Interviewer: Which surface of the target does the binder cover? The target is a cold shock domain-containing protein from a Poribacteria bacterium, and the binder is a 66-residue minibinder.

Target sequence: MIEKKISHLLRRTQGQIKWFDENKGYGFIISEEHYHREIFVHKSQIMDDSISLKPCQKVKFDIRQTNKGLSAVNVVPIKEWE

Starting binder: GGSPEPKPFELTEKQFNKVKKRIKEVSPKGDYDFHAGDNYYFLIAFLDEPDNLSEEEIEEIIKEAQ

Designer: It covers a sheet face where the target exposes the aromatic residues W19, Y26, F28, F40 and H42. Around them lie the target's charged R37 and E38 and its loop lysines K24 and K68. Every structure and binding effect we discuss is computed, not measured.

Interviewer: Does D33→A/E55→Q/E59→Q reduce the binder's affinity for the target?

Designer: Yes, predicted affinity drops. In the starting binder, D33 on strand 2 forms a salt bridge with target K24 and a hydrogen bond to target Y26, while E55 and E59 on helix 2 pair with target K68. The mutant has no reliable pose. Removing acids that face lysines is a plausible cause, though no single mutation can be blamed. The starting design remains the parent sequence, our best so far.

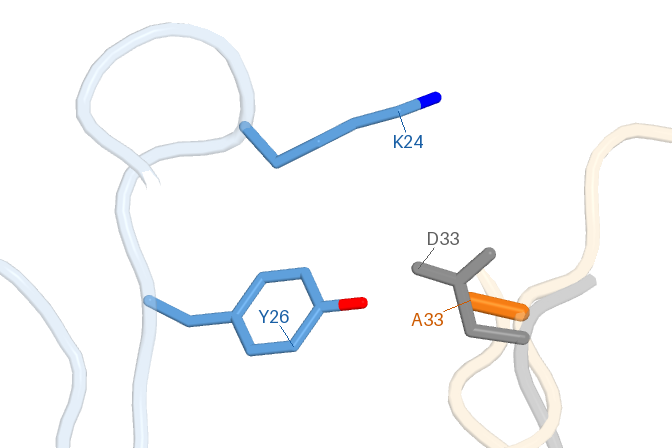
D33→A beside target K24 and Y26, with the old side chain gray, the new one orange and target residues blue. Dashes in these pictures mark polar contacts in a single prediction; only those that persist from model to model count as bonds in the text.

Interviewer: Does G2→P/G37→S improve complementarity at the interface?

Designer: Yes, modelled binding improves. Binder G37 on strand 2 only grazes target E38, whereas serine offers it a hydrogen bond. Binder F42 also gains contact with target E38, and binder E59 with target K68. Loop position 2 has no lasting contact either way, so serine seems the likelier contributor, but it is not isolated. Both mutations enter the parent sequence.

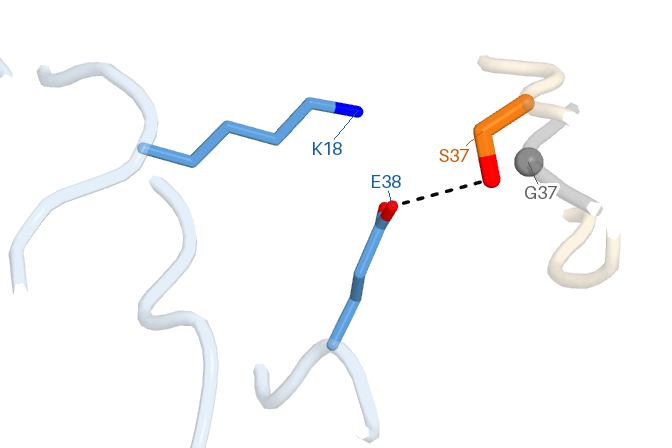
G37→S with target K18 and E38.

Interviewer: If the binder carried Y40→N, would its binding get stronger?

Designer: No, predicted binding stays about the same. The tyrosine on strand 3 rests against target R37 and E38. Asparagine trades that packing for a hydrogen bond to the E38 backbone, and binder S37 loses its own hydrogen bond to that residue. The gains and losses may cancel, and the parent sequence stays.

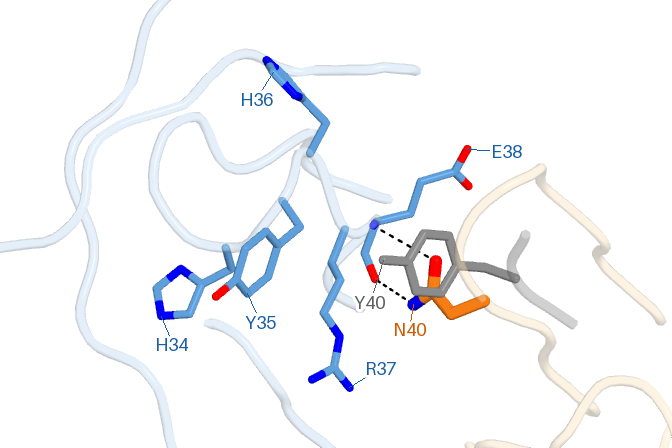
Y40→N with target H36, R37 and E38.

Interviewer: If we make D33→A/F42→Y/E59→K, do we lose affinity?

Designer: Yes, computed affinity falls, so these are not kept. Binder Y42 on strand 3 retains the packing against target F28 and adds a hydrogen bond to the target E38 backbone. But A33 gives up the polar links to target K24 and Y26, and K59 puts a positive charge where a salt bridge to target K68 was. Those costs probably outweigh the new bond.

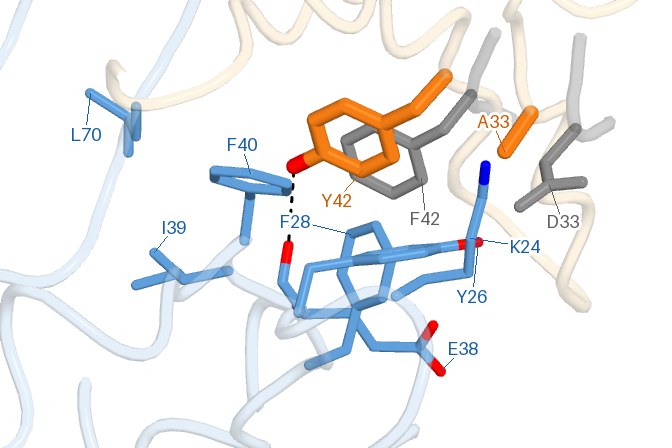
F42→Y and D33→A with target K24, Y26, F28 and E38.

Interviewer: Can I order E5→T/D33→Y/E55→T without worrying about losing binding?

Designer: No, binding is expected to drop sharply, and no dependable pose emerges. In the parent sequence, which stays, loop residue E5 leans on target H42, and E55 has no stable contact. A bulky, neutral tyrosine may fit poorly where D33 meets target K24 and Y26, but that is only an inference.

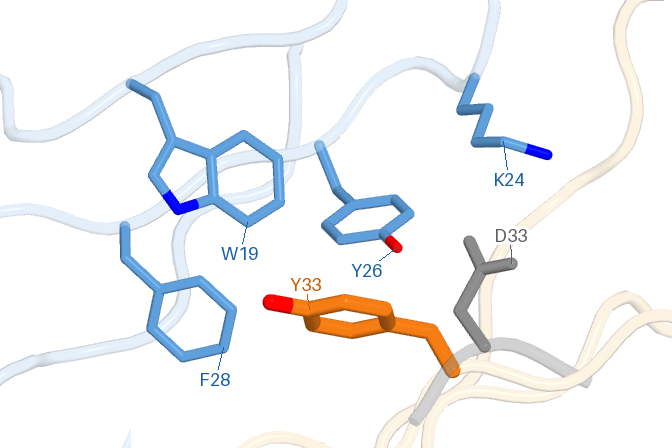
D33→Y with target W19, K24, Y26 and F28.

Interviewer: Does Y40→Q reduce the binder's affinity?

Designer: No, it raises predicted affinity. Glutamine keeps the tyrosine's packing against target R37 and E38 and adds a hydrogen bond to the E38 backbone, although binder F42 loses touch with E38. Asparagine makes that bond without the packing, so glutamine's extra methylene seems to allow both. Q40 joins the parent sequence.

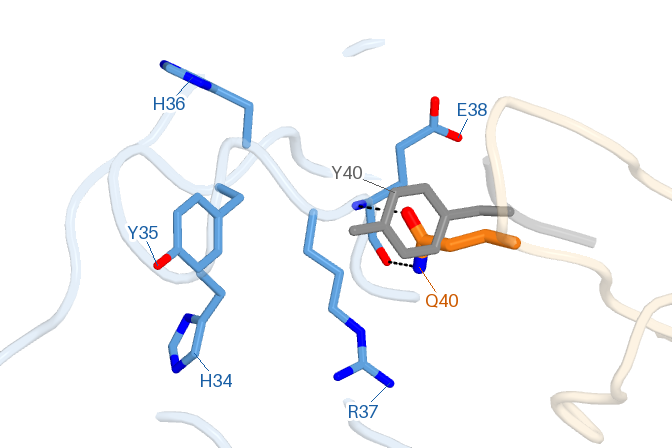
Y40→Q with target H36, R37 and E38.

Interviewer: Does K7→Y/P8→S/E55→K give a better fit at the interface?

Designer: Yes, binding is predicted to improve. On binder strand 1, Y7 lies against target K68, where K7 had no regular partner. S8 keeps proline's contact with target F40 and gains a backbone hydrogen bond with K68; unlike proline, serine has a backbone NH to offer. Binder K55 swaps the glutamate's salt bridge to K68, present in this parent, for a hydrogen bond to the target N67 backbone.

The neighbours rearrange too. Binder E5 gains contacts with target F40 and K68, while binder F9 and E10 release K68. The credit cannot be divided, and all three mutations are carried forward.

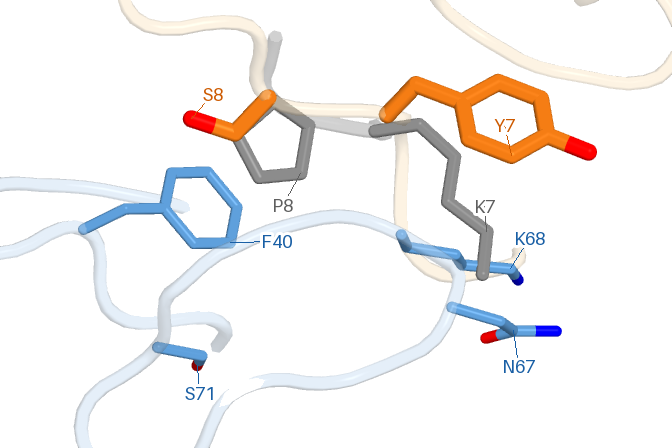
P8→S and K7→Y with target F40, N67, K68 and S71.

Interviewer: With F46→M/L47→E, would binding get stronger?

Designer: No, modelled binding weakens instead. In this binder loop, F46 covers target K24 and Y26, which methionine hardly reaches. E47 turns leucine's glancing contact with target K68 into a salt bridge, but binder H35 parts from target Y26. The new charge pair apparently cannot repay the lost packing, and the parent sequence stands.

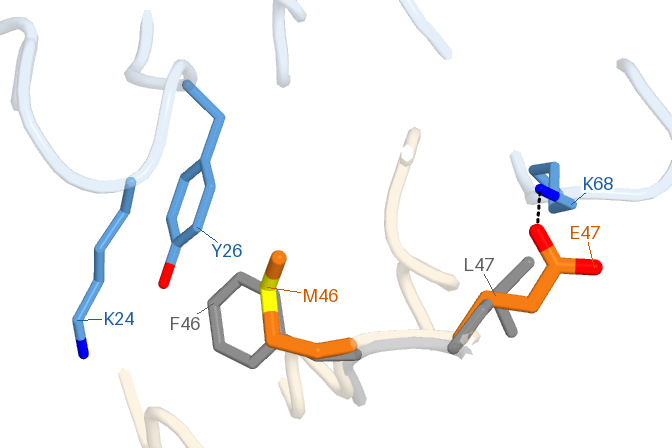
F46→M and L47→E with target K24, Y26 and K68.

Interviewer: If we make D33→T/I44→A, do we lose affinity?

Designer: Yes, predicted affinity falls steeply. Threonine still hydrogen bonds to target Y26 but cannot form the salt bridge with target K24, which binder D31 takes over. On strand 3, I44 spans target Y26 and F40, whereas alanine meets W19 and Y26 in a shifted pose. Losing both a charge and a hydrophobic support may unseat the binder. Neither mutation is kept.

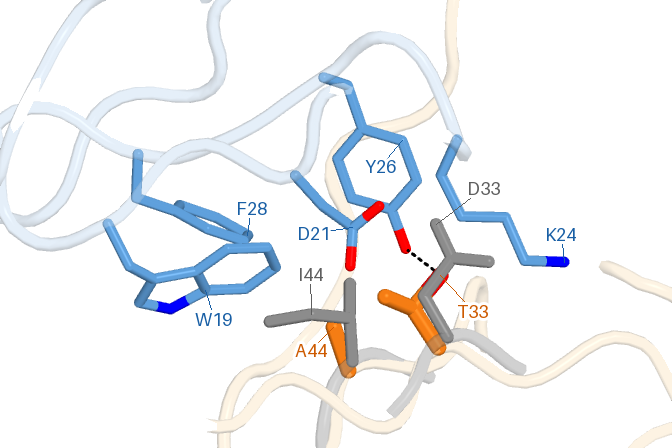
D33→T and I44→A, with the old binder laid onto the new pose, beside target W19, D21, K24 and Y26.

Interviewer: Can I order P4→S/H35→K without losing binding?

Designer: Yes, binding is expected to hold steady. Loop position 4 only skims the target with either residue. On strand 2, H35 touches target W19, Y26 and F28 and hydrogen bonds to Y26, while lysine keeps only W19. The contacts do not explain why that loss is tolerated. With no gain, the parent sequence is unchanged.

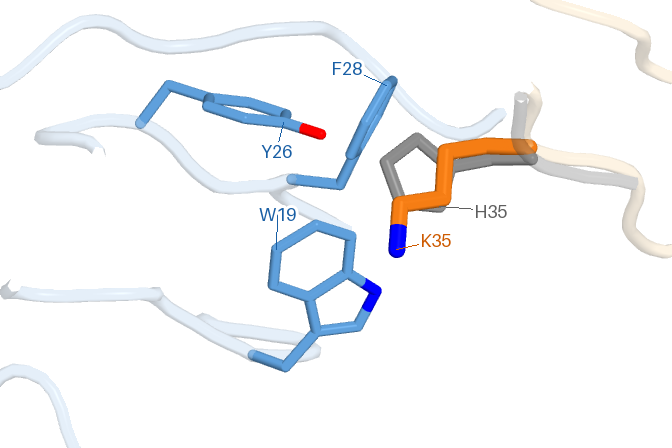
H35→K with target W19, Y26 and F28.

Interviewer: Does L47→V reduce affinity for the target?

Designer: Yes, it reduces computed affinity, so leucine stays. L47 just brushes target K68, and valine makes no persistent contact. Elsewhere, binder H35 loses target Y26, and binder K55 loses its bond to target N67. The shorter, beta-branched side chain may act indirectly, by changing how the binder sits.

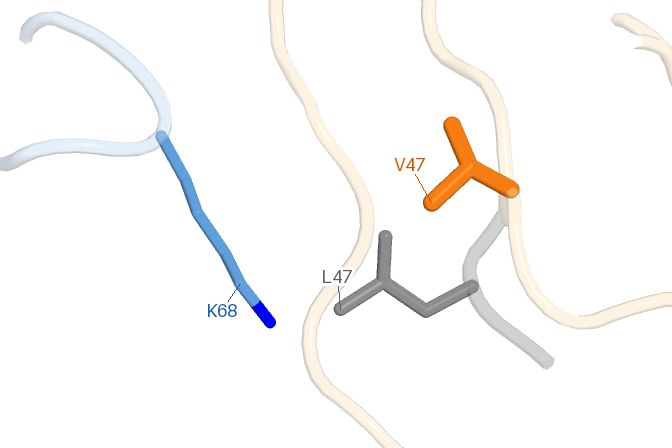
L47→V with target K68.

Interviewer: Does Y7→M improve complementarity with the target?

Designer: No, predicted binding worsens. Methionine does not maintain the ring's contact with target K68. The backbone bonds from binder E5 and S8 to K68 disappear, and binder F9 and E10 resume their earlier contacts there. A flat ring along the lysine may be what steadies the newer arrangement. The parent sequence keeps Y7.

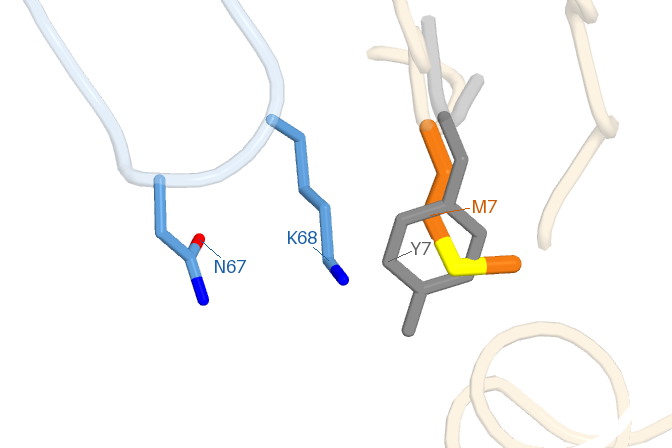
Y7→M with target N67 and K68.

Interviewer: If the binder carried Y7→E/I44→V/K55→W, would it bind more strongly?

Designer: No, it is predicted to bind more weakly. E7 still touches target K68, and V44 still meets target Y26 and F40, but W55 loses the bond to target N67. Binder E5 also lets go of target F40 and H42 and loses its backbone bond to K68. Any of the mutations could contribute, and none is adopted.

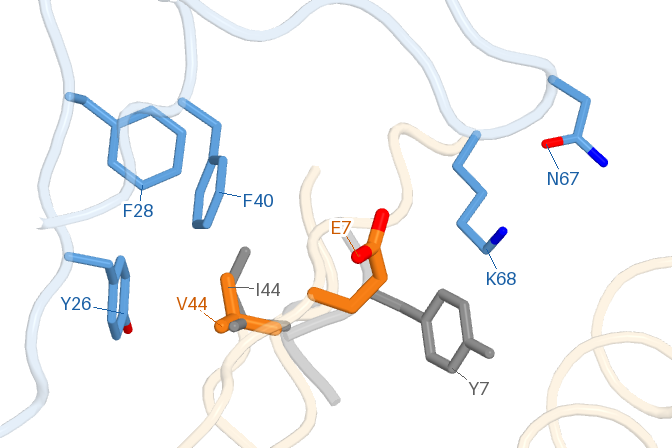
I44→V and Y7→E with target Y26, F28, F40, N67 and K68.

Interviewer: If we make E5→P/Q40→A/F42→E, does affinity suffer?

Designer: Yes, modelled affinity falls a long way, with no trustworthy pose. In the parent sequence, E5 contacts target F40, H42 and K68, Q40 holds target R37 and E38, and F42 sits on target F28. Proline restricts the backbone, alanine removes the amide, and glutamate brings charge to an aromatic contact. Each could hurt, and the parent sequence stays.

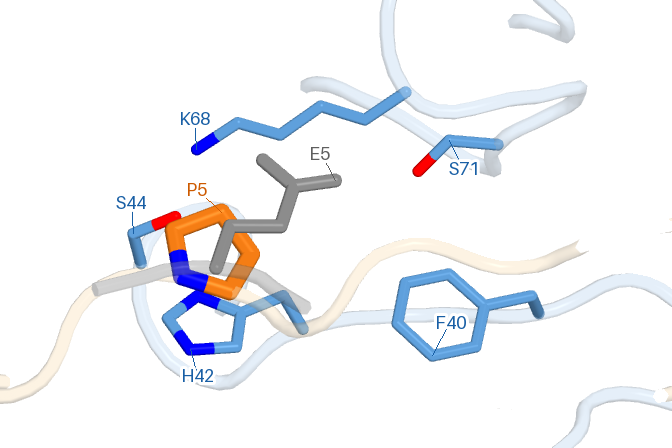
E5→P, with the mutant laid onto the earlier design's pose, beside target F40, H42 and K68.

Interviewer: Can I order H35→Q/Q40→Y/K55→E and count on keeping binding?

Designer: No, a large loss is predicted. Of histidine's aromatic partners on the target, Q35 keeps only W19. The other mutations restore starting residues: Y40 lacks the bond to the target E38 backbone, and E55 leaves target N67 for a salt bridge with K68. Binder E5 also loses target F40 and K68. Since K35 sheds the same contacts as Q35 without evident cost, the reversions may matter more. None is retained.

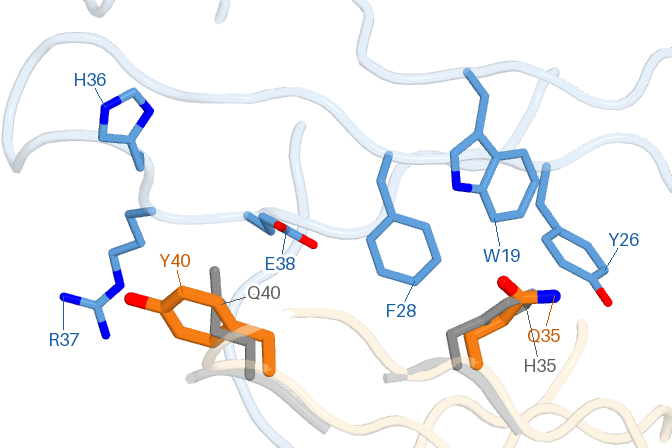
Q40→Y and H35→Q with target W19, Y26, F28, R37 and E38.

Interviewer: Does Y7→N reduce the binder's affinity?

Designer: Yes, predicted affinity is lower. Asparagine replaces the packing on target K68 with a hydrogen bond to it. As with methionine, binder E5 and S8 lose their backbone bonds to K68, and binder F9 and E10 return there. A polar contact seems a poor substitute for the ring, so Y7 remains.

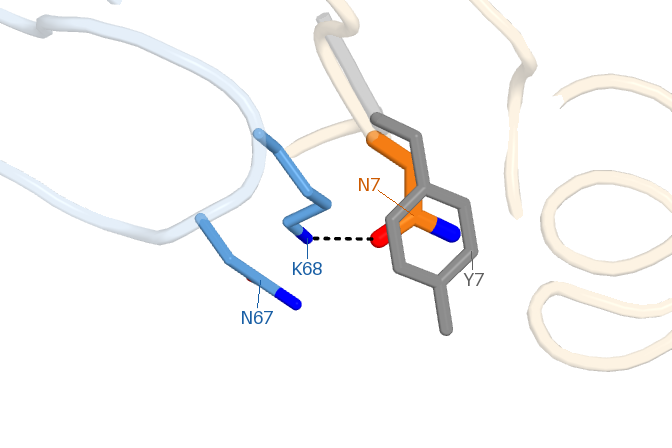
Y7→N with target N67 and K68.

Interviewer: Which design comes out best overall?

Designer: The one carrying G2→P/K7→Y/P8→S/G37→S/Y40→Q/E55→K. Its predicted binding is far better than that of the starting design, and its interface is modelled with confidence.

Final binder: GPSPEPYSFELTEKQFNKVKKRIKEVSPKGDYDFHASDNQYFLIAFLDEPDNLSKEEIEEIIKEAQ

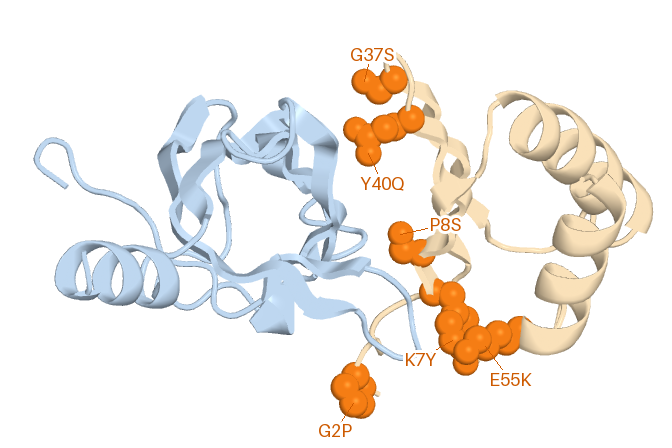
The whole final complex, with the target pale blue, the binder pale orange and side chains that differ from the start as orange spheres.

Interviewer: So what does this target want from a binder?

Designer: The predictions favor hydrophobic cover for its aromatic face: binder F42 on target F28, I44 across target Y26 and F40, and F46 against target K24 and Y26. At the edges they favor a short acid at binder position 33 for target K24 and Y26, a small hydroxyl at 37 for target K18 and E38, and glutamine at 40 to pack while reaching the E38 backbone. Along the target's K68 loop, they prefer binder E5, Y7 and S8, with K55 bonding to target N67.

They argue against methionine or asparagine at binder position 7, and valine at 47. Mutants that remove D33, shrink I44, replace F46 or put a charge at 42 also fare worse, though always with other mutations present. Binder position 35 appears to tolerate lysine. Above all, the predictions discourage giving up existing packing just to gain a hydrogen bond or salt bridge.